Student: A phenylalanine on one of the target's helices sits beside a strand that the binder pairs with. What are the two proteins?

Tutor: The target is an acyl-CoA thioesterase from a Planctomycetota bacterium, and its partner is a 63-residue minibinder. All structures and effects on binding are a prediction model's presumably reasonable guesses, not measurements.

Student: Here is the target: MPYTCTRRILLNDVDAAGVVFFARLVAIAHEAYELALADAGLSLAKLIHDRGHLLPLVHSESDFKHPLRHGEDVHITVRCARIGSSSYTIAIDLAIPGKGQSVLAASMKQIHACVDRDLGESVPLPPEIRSGLEKLSGGPEVRKSGSLVEPEANP

And the starting binder, our first incumbent: DEKEELKEKLKEKGYEAIYSMAKKLAQAGDLDIEISMKVEVELDDDGDPVRARITFEFRWKKR

A model of the two together, with the target as the first chain:
């Protein structure tokens, strides 16, 4: 299941024109990502400091489609879009609630690798990390109401 | 010229924020990092930005 939260745009998030900095949007999205991991039972702090797994970004792509302004509420959706052997892709959408329709303000795709702290090398995703990422996805278990049914039809 | 100034401003602020965050993780793992950044900006007929795409590639290396 995707993780969702609401975040109000505050004074420290905006430039002189009252529009959100790109860098602040990335920081806001990363906070939401870390909270999404926690919701799935994965503490990033414990993974790094207790178990020696680093989950560094290797690729980040962000599309900014509509400005976000001081005082607006942003609905943030975080999901795991792909789970690979030693990496995974997180998709993050930032939307502004509108009159009956949300406006997609930004969409982000972030690829993380799993790196063993002591080896400094990419390693396969441990089962606990893979299991947590599956909880955040529209993956096989979640996408089809918990039964492994056929893929959703597309437009 | 305004388009290029916007791109440079976005690059400076974006790089600083991303590098600061990535450096914390690099220190925790005794890793070196290289970051490359690309900024693409689309303007409307009035010269106002309507869309931007910002891409980062990260290379991590054991010290």
């Amino acid at each position: 299941m995707p993780y969702t939260c609401t975040r109000r745009i505050l004074l420290n998030d905006v430039d002189a024109a009252g529009v959100v900095f790109f860098a602040r949007l990335v920081a806001i999205a990363h906070e939401a990502y870390e909270l999404a991991l926690a919701d799935a039972g994965l503490s990033l702090a414990k993974l790094i400091h207790d178990r020696g797994h680093l989950l560094p970004l290797v690729h980040s792509e962000s599309d900014f489609k509509h400005p976000l302004r001081h005082g607006e509420d942003v609905h943030i959706t975080v999901r795991c879009a792909r789970i690979g052997s030693s990496s995974y892709t997180i998709a993050i959408d930032l939307a502004i609630p509108g009159k009956g329709q949300s406006v997609l303000a930004a969409s982000m795709k972030q690829i993380h690798a799993c790196v063993d702290r002591d080896l400094g090398e990419s390693v396969p995703l441990p089962p606990e990390i893979r299991s947590g990422l599956e909880k955040l996805s529209g993956g096989p278990e979640v996408r089809k109401s918990g039964s492994l049914v056929e893929p959703e039809a597309n437009p | 010229d305004e388009k290029e100034e916007l791109k440079e401003k976005l690059k400076e602020k974006g790089y600083e924020a991303i590098y600061s965050m990535a450096k914390k993780l690099a220190q925790a793992g005794d890793l070196d990092i290289e970051i490359s950044m690309k900024v693409e900006v689309e303007l409307d007929d009035d010269g106002d930005p309507v869309r931007a795409r910002i891409t980062f590639e990260f290379r991590w290396k054991k010290r």

That phenylalanine is F22. What about the binder mutant A52H+R53Y+I54D+K62Y? On its second strand, A52 pairs with target F64, R53 forms salt bridges with target E61 and D63, I54 touches target F22 and F64, and K62 meets target G120.

Tutor: Predicted binding is far weaker, and the binder cannot be placed reliably. Losing the salt bridges and putting a charge between phenylalanines are plausible causes, though neither is isolated.

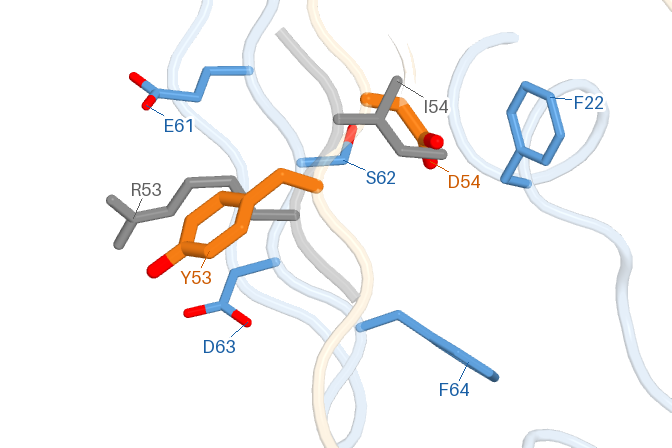
I54D and R53Y near target F22, E61, D63 and F64, with old side chains gray, new ones orange and target residues blue. Only one of the repeated predictions is pictured each time, with dashes for its possible hydrogen bonds; the description keeps to bonds found in a majority of the models.

Student: And W60V? That tryptophan lies against target P56 and hydrogen-bonds to the target's L57 backbone.

Tutor: Computed binding goes down, again without a trustworthy placement. Valine has neither the broad ring nor its NH, so an anchor is probably lost.

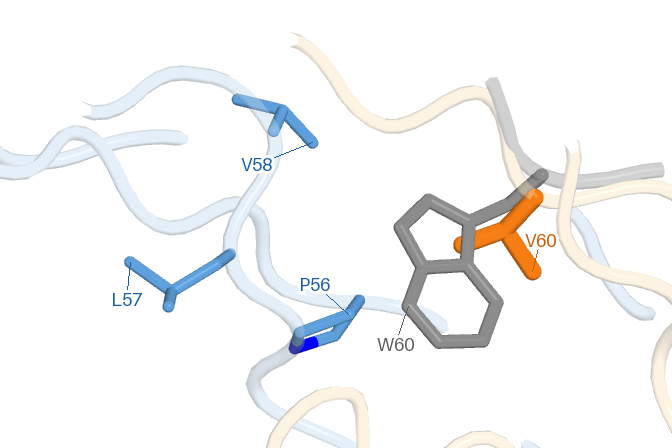
W60V beside target P56, L57 and V58.

Student: What does F58L do? The phenylalanine touches target L57 and V58, pairing with the latter's backbone.

Tutor: It is predicted to bind better and becomes the incumbent. Leucine keeps the same contacts, so perhaps it simply fits the space more comfortably.

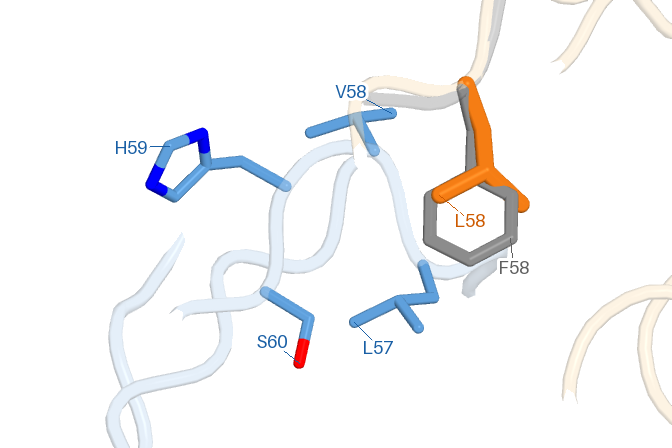
F58L alongside target L57, V58 and H59.

Student: In this incumbent, K62 hydrogen-bonds to the target's D118 backbone. How does K62L fare?

Tutor: Predicted binding is weaker. Leucine reaches target G120 but cannot donate that hydrogen bond, which may explain the drop.

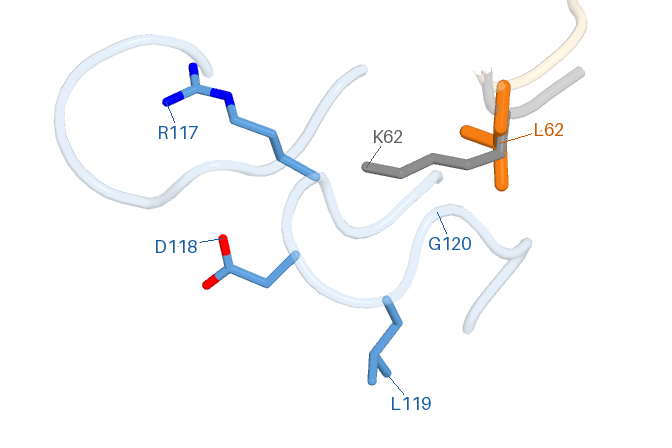
K62L near target D118, L119 and G120.

Student: G47N changes a binder loop residue with no lasting target contact. Does it matter?

Tutor: Computed binding falls. Asparagine also stays clear of the target, but binder L58 and W60 lose their contacts with target L57 as others form. The loop may need glycine's flexibility to position the strand.

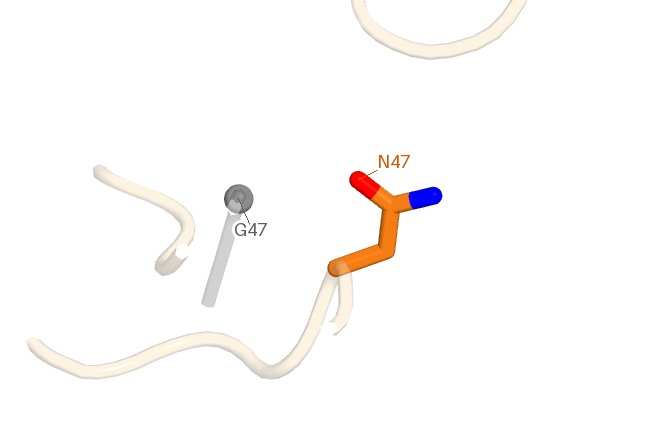
G47N, with no target residue close enough to draw.

Student: What of R51Q, where the arginine only grazes target F64 and K65?

Tutor: This mutant is predicted to bind worse. Glutamine settles against target K65 and binder K62 gains contacts, which leaves the decline unexplained.

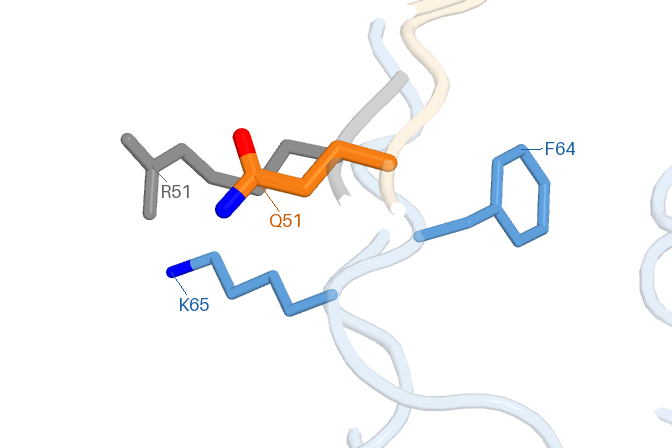
R51Q next to target F64 and K65.

Student: Consider L10F+A28S+I54L+L58Y. In the binder's helix, L10 touches target F22, and A28 brushes target L54 and R117. On the strand, I54 meets target F22 and F64, and L58 meets target L57 and V58.

Tutor: Predicted binding is weaker. The binder shifts: F10 adds target F21, but position 54 loses target F22 and binder L25 leaves target P56. The larger rings may displace it, though no single mutation can be blamed.

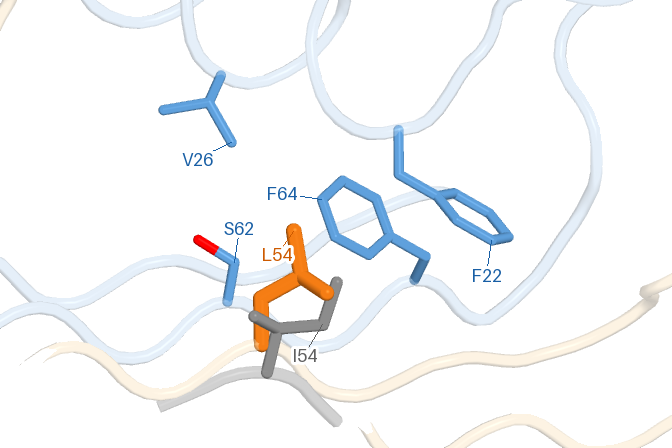
I54L among target F22, V26, S62 and F64.

Student: How about L10A+A52V+E57Y+L58F? Binder L10 and L58 sit as before, A52 touches target F64, and E57 hydrogen-bonds to target H59.

Tutor: Computed binding goes down sharply. A10 lets go of target F22, Y57 lacks the bond to target H59, and F58 loses its backbone pairing with target V58. Together these probably loosen both helix and strand.

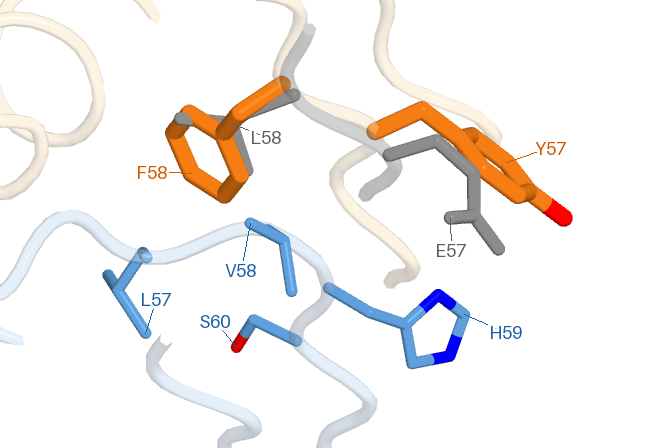
L58F and E57Y by target L57, V58 and H59.

Student: And L25Y, at a helix position resting against target I48 and P56?

Tutor: Predicted binding is stronger, making this the incumbent. Tyrosine keeps both neighbors, adds target L54 and L55, and hydrogen-bonds to target H30. A ring with a polar tip seems to suit a greasy pocket bordered by histidine.

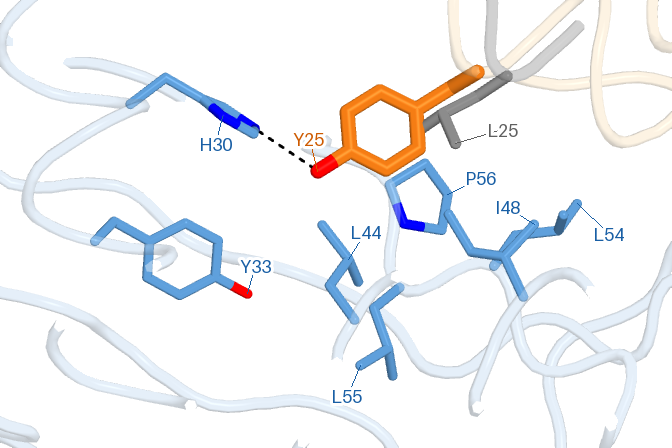
L25Y among target H30, I48, L54, L55 and P56.

Student: What happens with L58F alone, where leucine contacts target L57 and V58?

Tutor: It is predicted to bind worse. The ring adds target H59, but binder A17 and M21 lose target V26, and A17 also loses target F22. Bulk here may nudge the helix away.

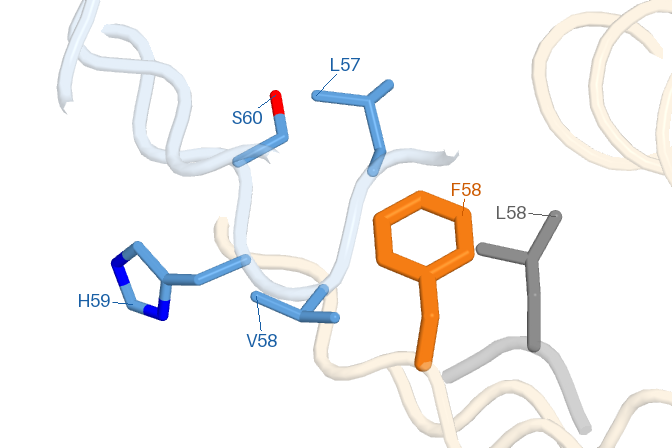
L58F beside target L57, V58 and H59.

Student: And A52M? The alanine pairs with the target's F64 backbone.

Tutor: Computed binding is about the same, so the incumbent stays. Methionine keeps the pairing and leans on target F64, apparently to little effect.

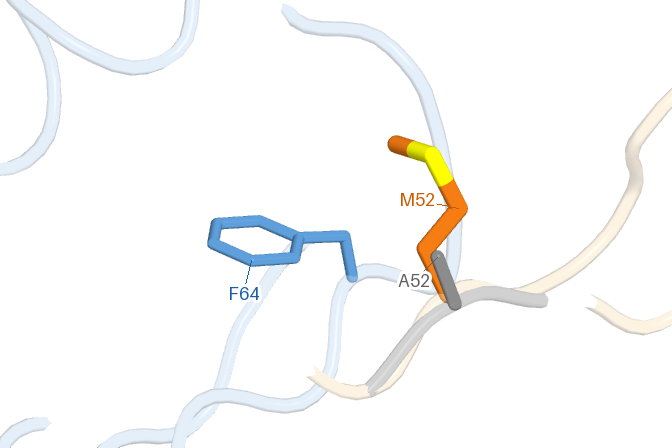
A52M next to target F64.

Student: Take A17L+Y25Q+F56H+W60F. Binder A17 touches target F22, A23 and V26, Y25 fills the pocket by target H30, F56 meets target F22 and S60, and W60 holds target P56 and L57.

Tutor: Predicted binding is weaker. L17 and H56 miss target F22, Q25 trades the H30 bond and most pocket contacts for a bond to the target's L55 backbone, and F60 cannot bond to target L57. Any of these losses could contribute.

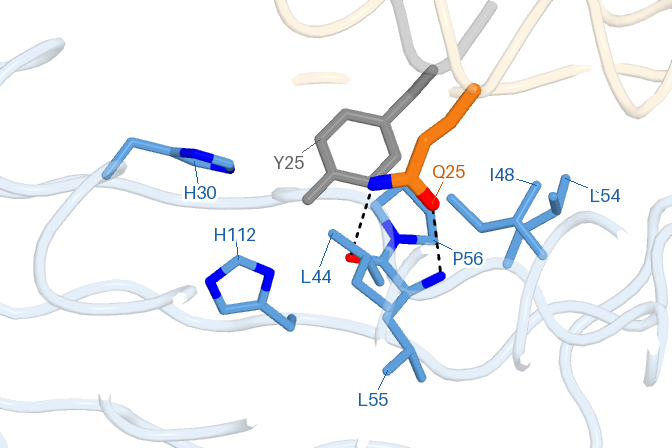
Y25Q near target H30, I48, L55 and P56.

Student: What about R51A? The arginine now just skims target F64.

Tutor: Computed binding hardly moves, and the incumbent remains. Alanine skims it too. The arginine seems dispensable, so losing its charge is unlikely to explain the glutamine result.

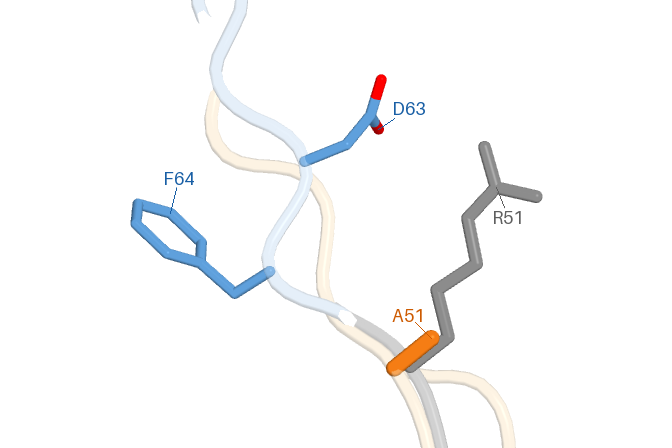
R51A near target D63 and F64.

Student: And A17W+I18V+F56L+L58W? Binder A17 and I18 share target V26, A17 and F56 share target F22, and L58 lies along target L57 and V58.

Tutor: That mutant is predicted to bind far worse. W17 reaches toward target A27 and H30, W58 adds target P56, V18 loses steady contact, and L56 retains only backbone pairing. The tryptophans may crowd the interface while the smaller residues leave gaps.

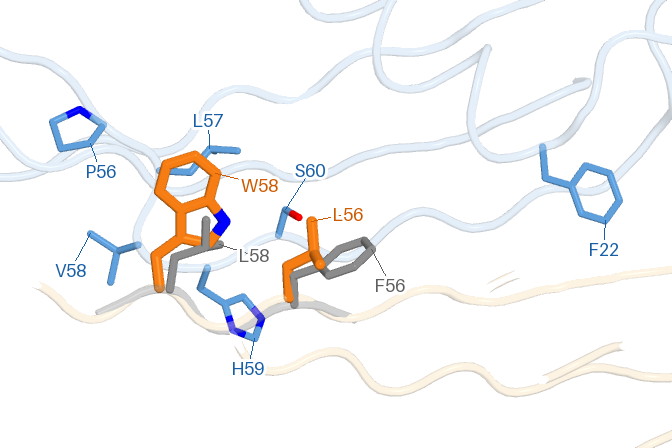
L58W and F56L near target F22, P56, V58 and S60.

Student: How does K13R+A17E+A28L+T55V do? Binder A17 contacts target F22, A23 and V26. The rest make glancing contacts: K13 with target F22, A28 with target I48, L54 and R117, and T55 with target H59 through E61.

Tutor: Computed binding goes up, and this becomes the incumbent. R13 and E17 lie against target F21, and V55 against target E61. L28 meets target I48 and H49 and bonds through its backbone to target R117. Firmer contacts around the rim probably help, but the credit is shared.

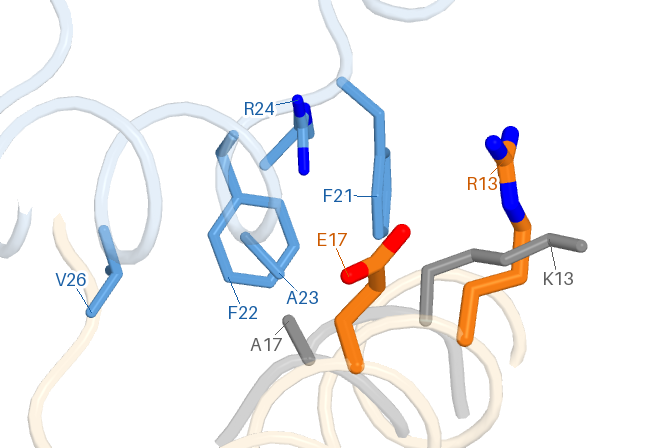
A17E and K13R beside target F21, F22 and A23.

Student: And E16K+A52M+R53H+I54V? Binder E16 has no stable target contact, A52 touches target F64, R53 forms salt bridges with target E61 and D63, and I54 touches target F22 and F64.

Tutor: Predicted binding is stronger, so all four are kept. K16 stays off the target, H53 hydrogen-bonds to both acids, and M52 and V54 each touch both phenylalanines, while binder M37 also reaches target F22. A52M alone was neutral earlier, so the smaller valine may make room for it, though that is not isolated.

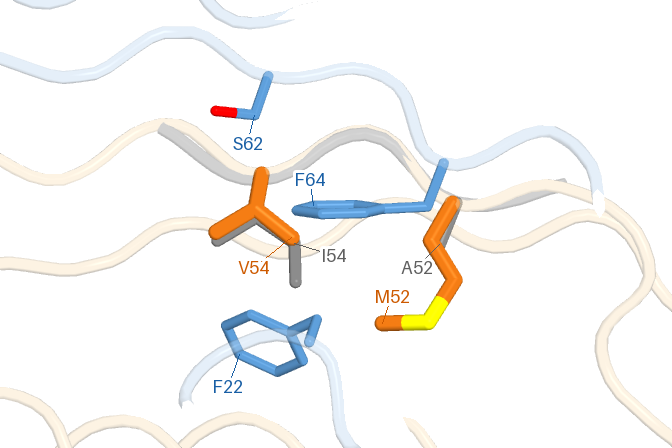
I54V and A52M against target F22 and F64.

Student: Which design comes out best overall?

Tutor: This last one, predicted to bind far better than the start, with a confidently modelled interface. It carries K13R+E16K+A17E+L25Y+A28L+A52M+R53H+I54V+T55V+F58L.

Its sequence is: DEKEELKEKLKERGYKEIYSMAKKYAQLGDLDIEISMKVEVELDDDGDPVRMHVVFELRWKKR

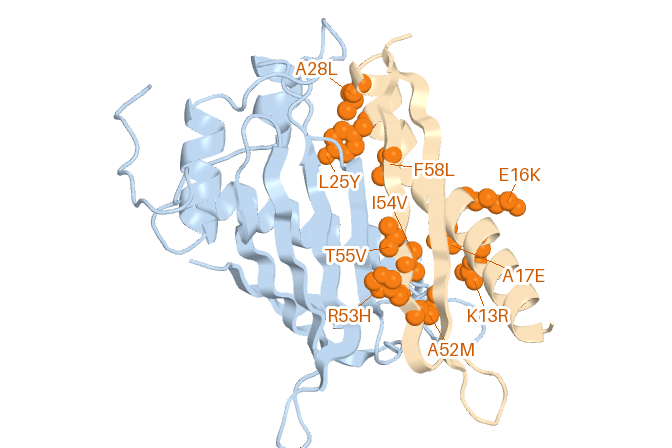
The final complex, with the target pale blue, the binder pale orange and side chains that differ from the start as orange spheres.

Student: So what does this target want from a binder?

Tutor: The predictions favor a strand paired with target V58, S60, S62 and F64, with a helix alongside. The clearest single-mutation evidence supports binder Y25 bonding to target H30, leucine over phenylalanine at 58, and W60 against target P56 and L57.

Combined mutants suggest nonpolar side chains at binder 52, 54 and 56 around target F22, V26 and F64, a hydrogen-bond donor at 53 for target E61 and D63, and E57 for target H59. They also support long side chains at 13 and 17 by target F21, and leucine at 28 by target I48.

The predictions argue against aromatic rings at binder 58, valine at 60, leucine at 62, asparagine at 47, glutamine at 51 and, less certainly, a charge at 54.